Nanobody Substitutions Against a DUF4354 Protein

The target was a DUF4354 domain-containing protein from Enterobacterales, possibly just one domain of it.

Target sequence: MRNLLTKGICLALALSAAGTAQAVEKESHGDKFTGITIFAQKESQGSQWNSVTGEAKYMVSYKVTLDNASGKSIEPGKDNKICFFLFDKTGKTFMSTGIQLEMLKKYEPRDNRTGEVYFASSNPDVLNMPFVRFGMGKDCIN

Starting nanobody: DVQLQESGGGLVQAGGSLRLSCAASGSILSLAELGWWRQAPGKEREFVARIISIDNTELADSVKGRFTISIDSAENTLALQMNRLKPEDTAVYYCFAGGFPEYWGQGTQVTVSS

The predicted pose of the binder on its target:
């Protein structure tokens, strides 16, 4: 695990103004993810040039902690996928393109787990999104 | 960086079984997008199976009901159990882990004779 990046962000406590990734623990409809807390810290980023297509792919990784204080188990699976989104105030979003397998094990009540989550896009905005949120089930269909 | 090494390939008669293993140089649970791909002569590499979560897997339609993918945490390996093999399953099989960067094994040859 890389811990190079923890110093630069004050653990994403900057509210909306700092441009650092910031965990958002509530969904827009409030009750769906009650008791689930996300803390996210950008760890690394990069780009890859495709010389055949002439296009770039931008990639970023986050160290994400999911804390399940909801009182219910979370069991990731075929019918209950979990995912993470980067998003901004305009509604632009990027869904996670890879999740460390340790993060995909069952969460008992009060489990917490930290692991790597990856985002990739041809849109360079993926590198600078200010907010991170958790998704589950139908949220993760793409 | 992570290294992936496949084993378990070989020659088998149609209707037979093989079990492929993929060893990782680091913890396999630290990887993302674990799966198997294969490439037959003259064809593009194609998806075979992947881990969606520890208890959830996805298989290509052509292998559903015959192949099973699993993680063996004690041995730190990804496995592909291949049953009722057909000549069209003949290919080099590659272990894959996604994320950034992507990791590929060197491949293991599976040959199914009629």
């Amino acid at each position: 695990m890389r811990n190079l990046l923890t110093k630069g962000i004050c653990l994403a406590l900057a509210l909306s103004a700092a441009g650092t990734a910031q965990a958002v623990e509530k969904e827009s409809h409030g009750d769906k993810f009650t008791g689930i807390t996300i803390f996210a810290q950008k760890e690394s980023q990069g780009s890859q040039w495709n010389s055949v297509t002439g296009e770039a792919k931008y990639m970023v990784s986050y160290k994400v902690t999911l804390d399940n204080a909801s009182g219910k188990s979370i069991e990731p699976g075929k019918d209950n996928k979990i995912c993470f989104f980067l998003f901004d105030k305009t509604g632009k979003t990027f869904m996670s393109t890879g999740i460390q397998l340790e993060m995909l094990k069952k969460y008992e009540p009060r489990d917490n787990r930290t692991g790597e989550v990856y985002f990739a896009s041809s849109n360079p905005d993926v590198l600078n999104m200010p907010f991170v949120r958790f998704g589950m089930g139908k949220d993760c269909i793409n | 960086d992570v290294q992936l090494q496949e084993s378990g390939g070989g020659l088998v008669q149609a209707g037979g079984s093989l079990r492929l293993s993929c060893a990782a140089s680091g913890s396999i649970l630290s990887l993302a997008e674990l799966g198997w791909w294969r490439q037959a002569p003259g064809k593009e590499r194609e998806f075979v199976a992947r881990i969606i979560s520890i208890d959830n897997t996805e298989l290509a339609d052509s292998v559903k009901g015959r192949f099973t993918i699993s993680i063996d945490s004690a041995e730190n390996t990804l496995a592909l159990q291949m049953n009722r093999l057909k000549p069209e399953d003949t290919a080099v099989y590659y272990c894959f882990a996604g994320g950034f960067p992507e990791y590929w094994g060197q491949g293991t040859q599976v040959t199914v004779s009629s």

The site combined a helical stretch (Leu101, Glu102, Leu104), a strand surface (Gly46, Met59, Gly98, Tyr118) and a loop (Gly77, Lys78). The binder's CDR1 hydrogen-bonded to the helical stretch, CDR2 reached toward the loop, and CDR3 lay on the strands. Both chains are numbered sequentially, without an antibody scheme.

Nothing was assayed; all structures and effects on binding were computed. Each trial altered the best binder so far, called the parent sequence.

Trial 1. With tryptophan in place of Leu31 and arginine in place of Ser53, predicted binding fell sharply. Leu31 had made a backbone hydrogen bond with target Leu101, and Ser53 had rested against target Leu104. The variant could not be placed reliably, so crowding by the larger side chains was only an inference.

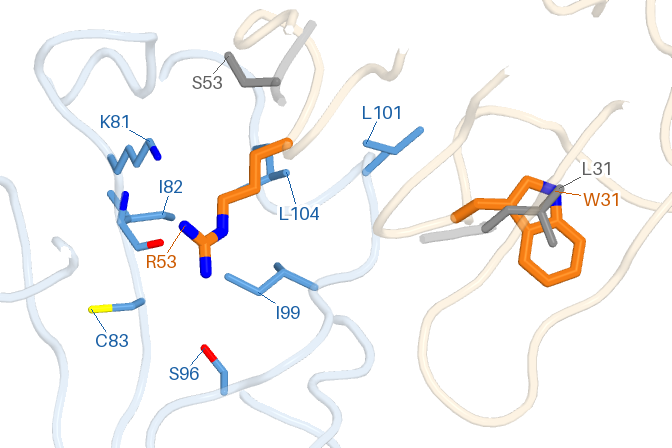
Trp31 and Arg53 near target Leu101 and Leu104, overlaid on the parent's pose, with old side chains gray, new ones orange and target residues blue. Throughout, dashed lines are the polar contacts of just the one model drawn; a bond that most other predictions lack is treated as absent in the text.

Trial 2. Glutamine in place of Ile54, with leucine in place of Phe100, was likely detrimental to binding relative to the parent sequence. Ile54 had leaned on target Lys105, and Phe100 had covered target Gly46, Met59 and Tyr118. The new pose was uncertain, but both substitutions gave up nonpolar surface, which may have mattered.

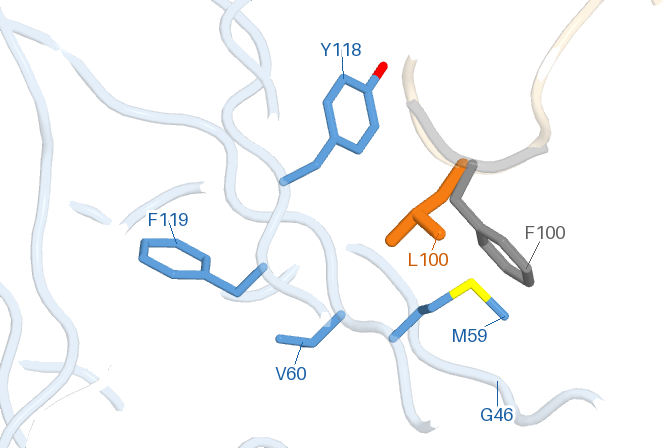
Leucine in place of Phe100, overlaid on the parent's pose, near target Gly46, Met59 and Tyr118.

Trial 3. The variant with valine in place of Leu31, phenylalanine in place of Leu34, histidine in place of Asp55 and serine in place of Gly99 looked, in the model, like a far worse binder. Both leucines had engaged target Leu101, whereas Gly99 only grazed target Tyr118 and Asp55 had no stable contact. No dependable pose emerged to identify a cause.

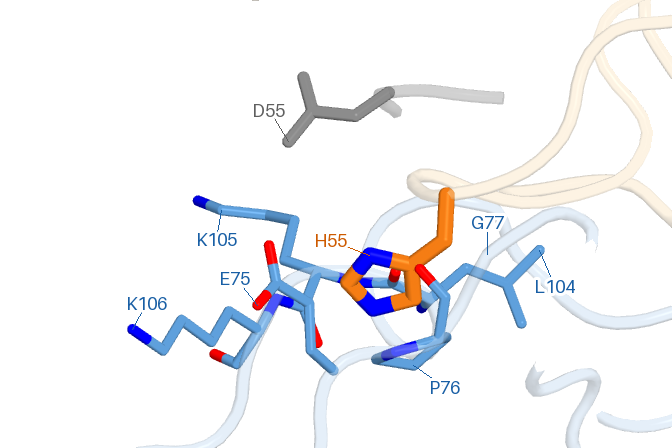
Histidine in place of Asp55, overlaid on the parent's pose, near target Pro76, Gly77 and Lys105.

Trial 4. Leucine in place of Ala32 and tryptophan in place of Phe100 were predicted to leave the nanobody much less able to bind. Both original residues had packed against target Tyr118. Enlarging them together may have overfilled that space, although the variant's placement was unresolved.

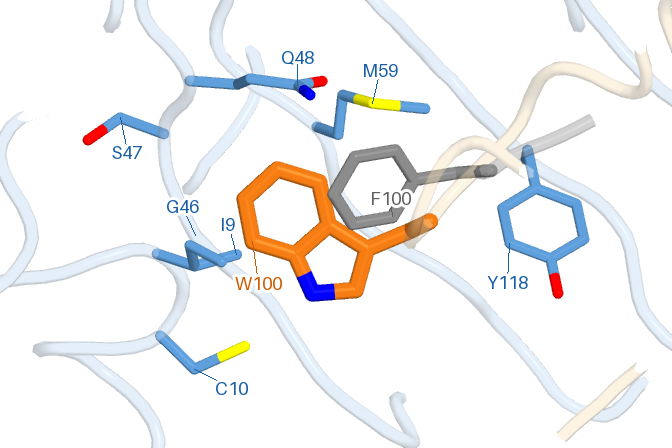
Tryptophan in place of Phe100, with target Gly46, Met59 and Tyr118.

Trial 5. With methionine in place of Leu29, arginine in place of Ser30, tyrosine in place of Ala32 and threonine in place of Glu33, the target was expected to be bound far worse. The original residues had met target Glu102, Gln100 (lightly), Tyr118 and Gly98, respectively. The new contacts were uncertain; a ring replacing alanine's methyl group was one possible strain.

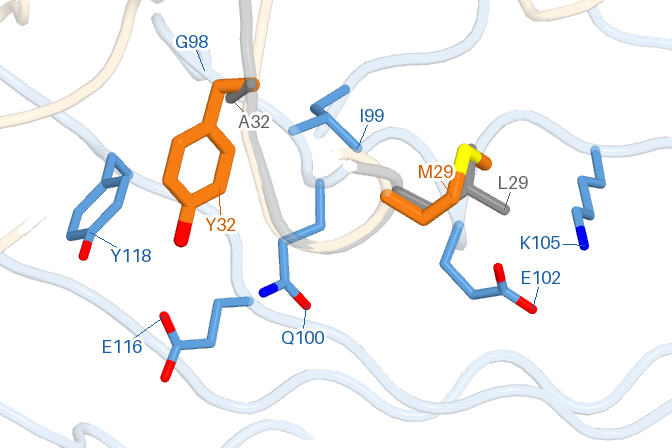
Tyr32 and Met29, with target Gly98, Glu102 and Tyr118.

Trial 6. Modelled binding dropped steeply after threonine in place of Leu29, tyrosine in place of Ser30, serine in place of Asp55 and tryptophan in place of Phe100. Leu29 had bonded to target Glu102 backbone to backbone, and Phe100 had lain on the target's strands. No credible pose remained. Trp100 again accompanied a loss, but was never tested alone.

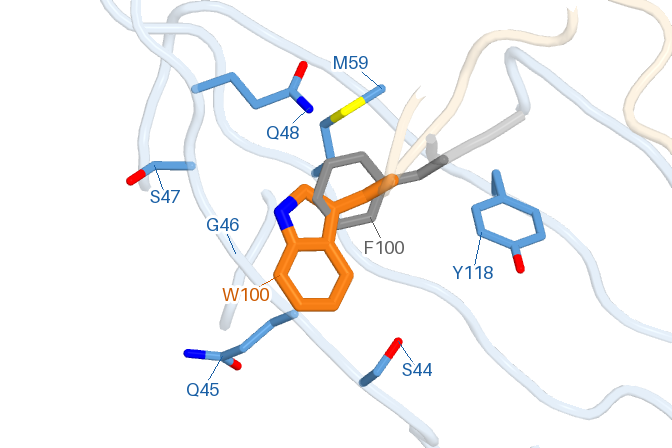
Tryptophan in place of Phe100, with target Ser44, Met59 and Tyr118.

Trial 7. Tyrosine in place of Leu29, phenylalanine in place of Ile52, arginine in place of Ile54 and aspartate in place of Gly99 were together predicted to be highly detrimental. Ile52 had brushed target Lys81 and Leu104, and Ile54 had touched target Lys105. An arginine near that lysine could have been repelled, but the pose was too doubtful to tell.

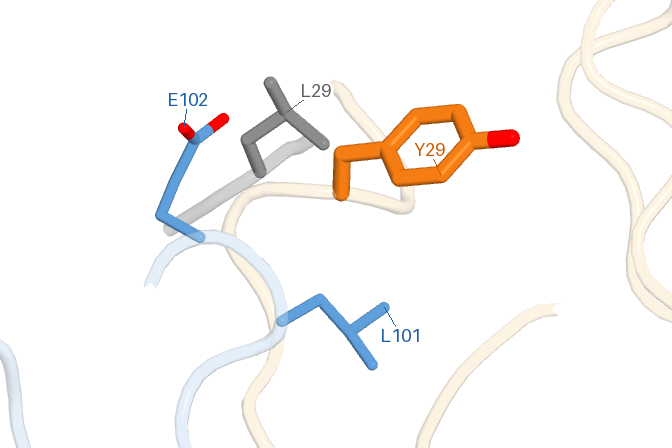
Tyrosine in place of Leu29, with target Leu101 and Glu102.

Trial 8. The variant with isoleucine in place of Leu29, threonine in place of Glu33, threonine in place of Asn56 and tryptophan in place of Gly99 looked computationally like a worse binder. Asn56 had hydrogen-bonded to the backbone of target Gly77 and packed against target Lys78. The shorter threonine might not have reached, though the model settled on no arrangement.

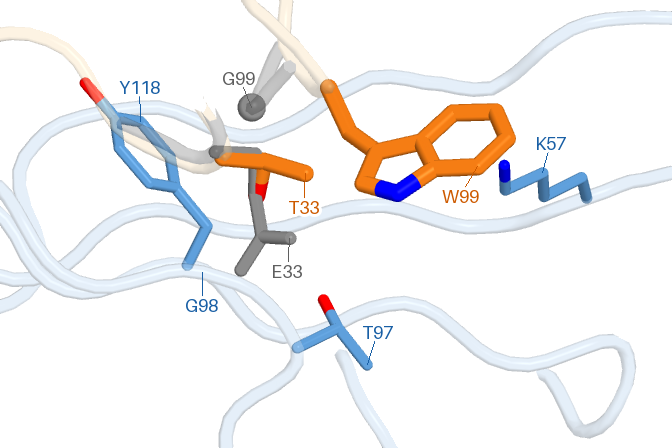
Trp99 and Thr33, overlaid on the parent's pose, near target Thr97, Gly98 and Tyr118.

Trial 9. Threonine in place of Ile51 was predicted to leave the nanobody less able to bind. Ile51 had packed against target Leu101, and the variant lacked a reliable pose. Threonine keeps the branched shape but is smaller and more polar, so this lone substitution suggested that the target's leucine needed a hydrophobic partner here.

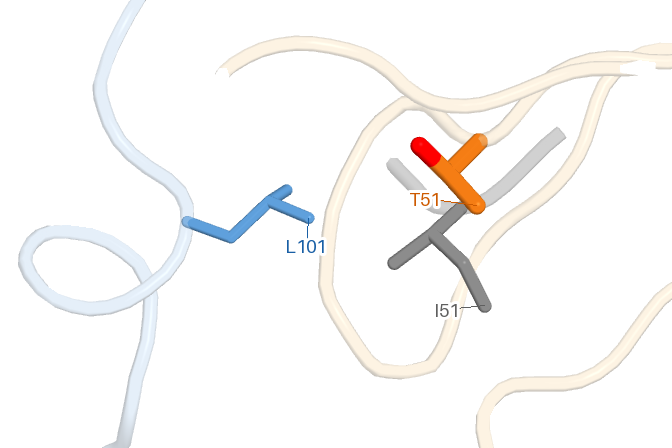
Threonine in place of Ile51, with target Leu101.

Trial 10. With lysine in place of Leu29, tyrosine in place of Ser30, phenylalanine in place of Leu31 and tryptophan in place of Ile54, the target was expected to be bound much more weakly. Leu29 and Leu31 had supplied backbone bonds to target Glu102 and Leu101. Such bonds depend on loop shape, which the substitutions may have disturbed; the new pose was undetermined.

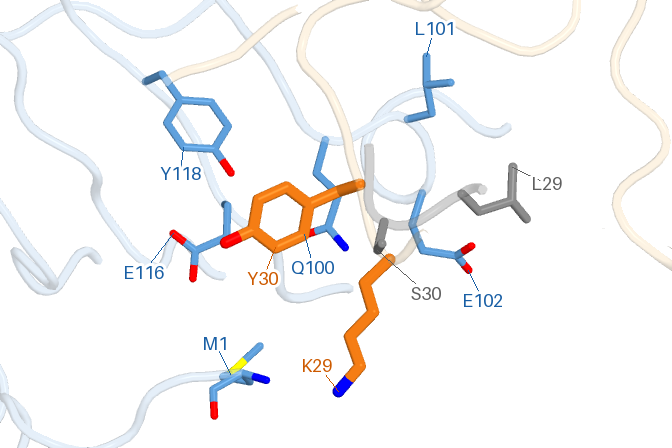
Tyr30 and Lys29, overlaid on the parent's pose, near target Gln100, Leu101 and Glu102.

Trial 11. Predicted binding improved greatly after lysine in place of Glu58 and arginine in place of Gly98. Neither original residue had held a steady contact, nor did Lys58. Arg98, however, packed against target Met59 and Tyr118, despite the like charge of target Lys57 nearby. Arginine's long chain and flat tip suit such surfaces and plausibly helped, though the substitutions were not separated. This variant became the parent sequence.

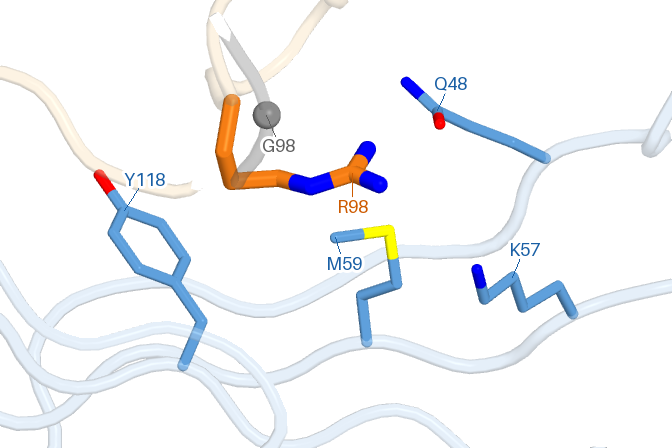
Arginine in place of the binder's Gly98, with target Lys57, Met59 and Tyr118.

Trial 12. Aspartate in place of Asn56 was likely beneficial for binding relative to the parent sequence. It kept the asparagine's packing against target Lys78 and added a salt bridge to target Lys81. A negative charge of nearly the same shape apparently suited this lysine-bearing loop, and Asp56 was carried forward.

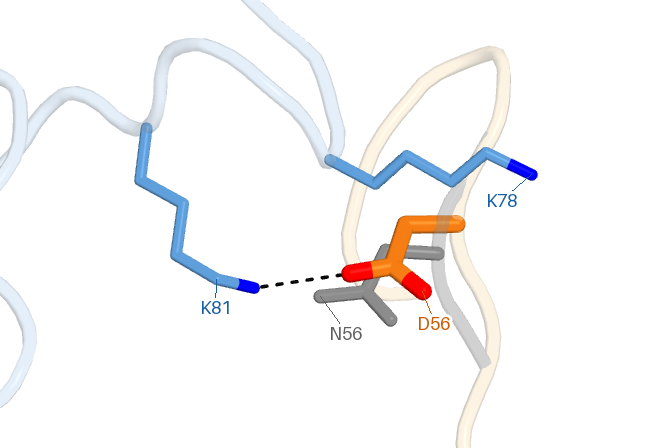
Aspartate in place of Asn56, with target Lys78 and Lys81.

Trial 13. The variant with tyrosine in place of Ile51 and alanine in place of Arg98 looked, by prediction, like a much poorer binder. Ile51 had touched target Leu101, and Arg98 target Met59 and Tyr118. The variant had no trustworthy placement; tyrosine may have been too bulky, alanine too short, or both.

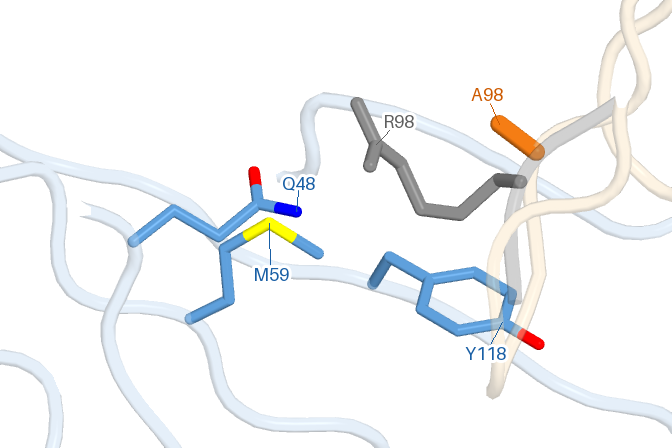
Alanine in place of Arg98, overlaid on the parent's pose, near target Met59 and Tyr118.

Trial 14. Arginine in place of Ser30, valine in place of Leu34, serine in place of Thr57 and asparagine in place of Pro101 were predicted to leave the nanobody better able to bind. Position 30 went from grazing target Gln100 to bonding with it through backbone, Val34 eased away from target Leu101, and positions 57 and 101 still made no steady contact.

The pose shifted: Ala32 gained packing on target Gly98, and Arg98 a hydrogen bond to the backbone of target Thr97. Leu29 lost its packing on target Leu101, as did Glu33 on target Thr97 and Gly98. No single substitution could be credited, and Arg30 had also featured in the loss of trial 5. All four entered the parent sequence.

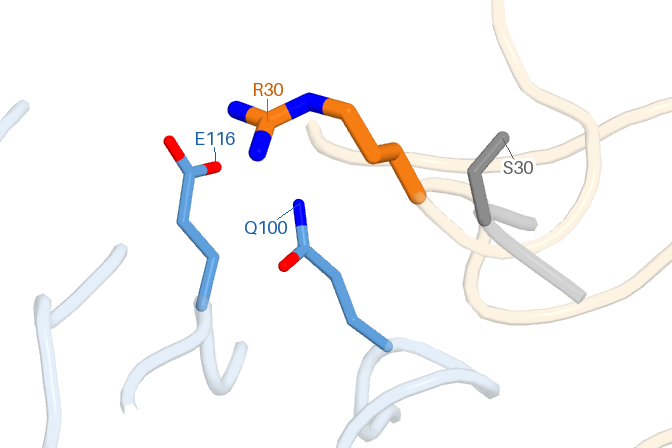
Arginine in place of Ser30, with target Gln100 and Glu116.

Trial 15. With glutamate in place of Ile52, the target was expected to be bound worse than by the parent sequence. Ile52 had brushed target Leu101 and Leu104; glutamate brushed only the latter, while Ile54 gained contact with target Lys105. These small changes explained little, though a charge beside leucines may have been costly.

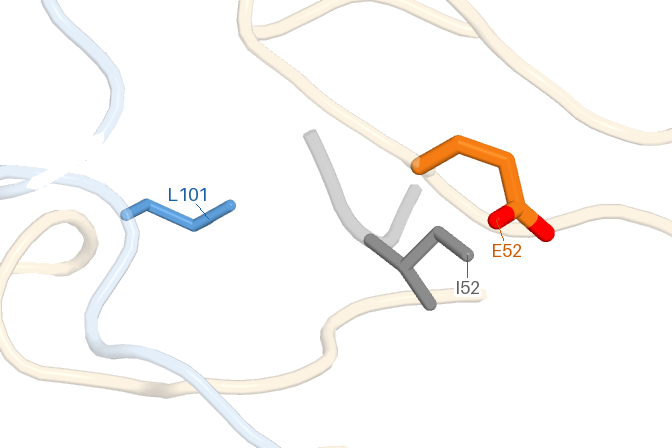
Glutamate in place of Ile52, with target Leu101.

Trial 16. Computed binding was greatly reduced after glycine in place of Ser53 and proline in place of Gly99. Ser53 had lightly touched target Gly77, Leu101 and Leu104, and Gly99 target Tyr118. No clear pose survived. Glycine loosens a backbone and proline restricts it, so altered loop shapes were a plausible cause.

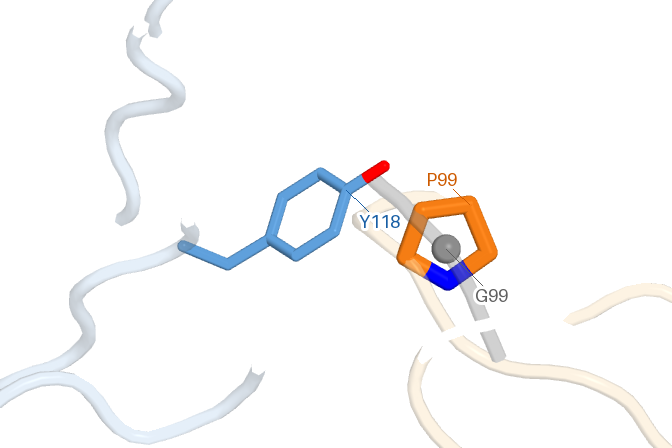
Proline in place of Gly99, with target Tyr118.

Trial 17. Glutamate in place of Val34 was predicted to be severely detrimental to binding. Valine had made only slight contact with target Leu101, and the variant could not be positioned with confidence. A partly buried charge may have disturbed either the interface or the nanobody's own packing.

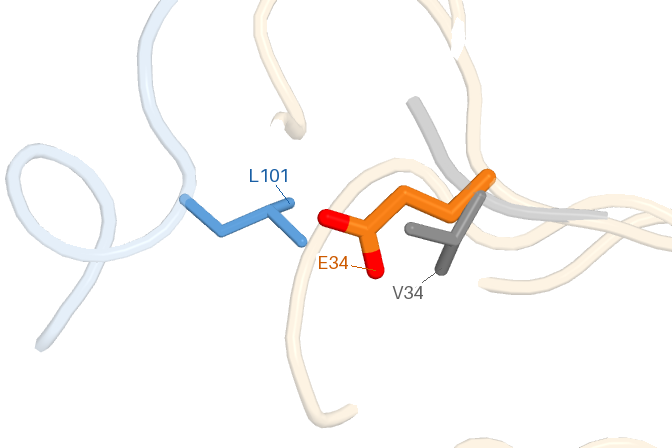
Glutamate in place of Val34, overlaid on the parent's pose, near target Leu101.

The best design overall came from trial 14 and was predicted to bind far better than the start. It carried Arg30, Val34, Asp56, Ser57, Lys58, Arg98 and Asn101.

Final sequence: DVQLQESGGGLVQAGGSLRLSCAASGSILRLAEVGWWRQAPGKEREFVARIISIDDSKLADSVKGRFTISIDSAENTLALQMNRLKPEDTAVYYCFARGFNEYWGQGTQVTVSS

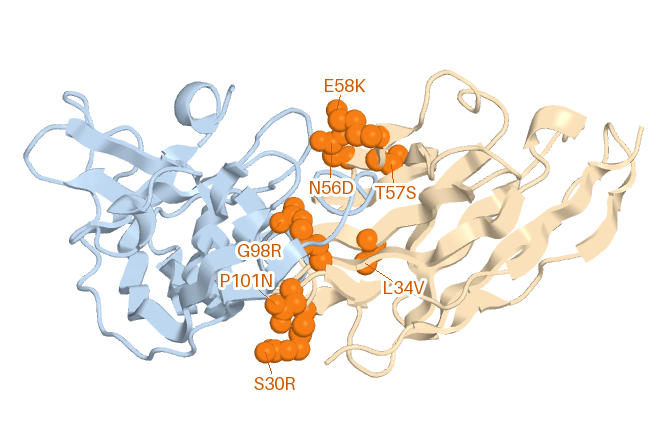
The final complex, with the target pale blue, the binder pale orange and side chains differing from the start as orange spheres.

In the confidently modelled final interface, binder residues 29 to 31 made backbone hydrogen bonds with target Gln100, Leu101 and Glu102. Ala32 sat against target Gly98, Ile99 and Tyr118, while Phe100 spread over target Ser44, Gln45, Met59 to Ser61 and Tyr118. Ile54 met target Leu104, Asp55 and Asp56 engaged the target loop at Gly77 and Lys78, and Arg98 bonded to the backbone of target Thr97.

The predictions most directly favored isoleucine at binder positions 51 and 52, a modest nonpolar residue at 34, and aspartate at 56, although its salt bridge did not persist in the final pose. On evidence from combined substitutions, they also favored leucines at 29 and 31, a small residue at 32, isoleucine at 54, arginine at 98, glycine at 99 and phenylalanine at 100. They argued against polar or charged side chains facing the target's Leu101 and, less certainly, against added bulk at 31, 32 and 100.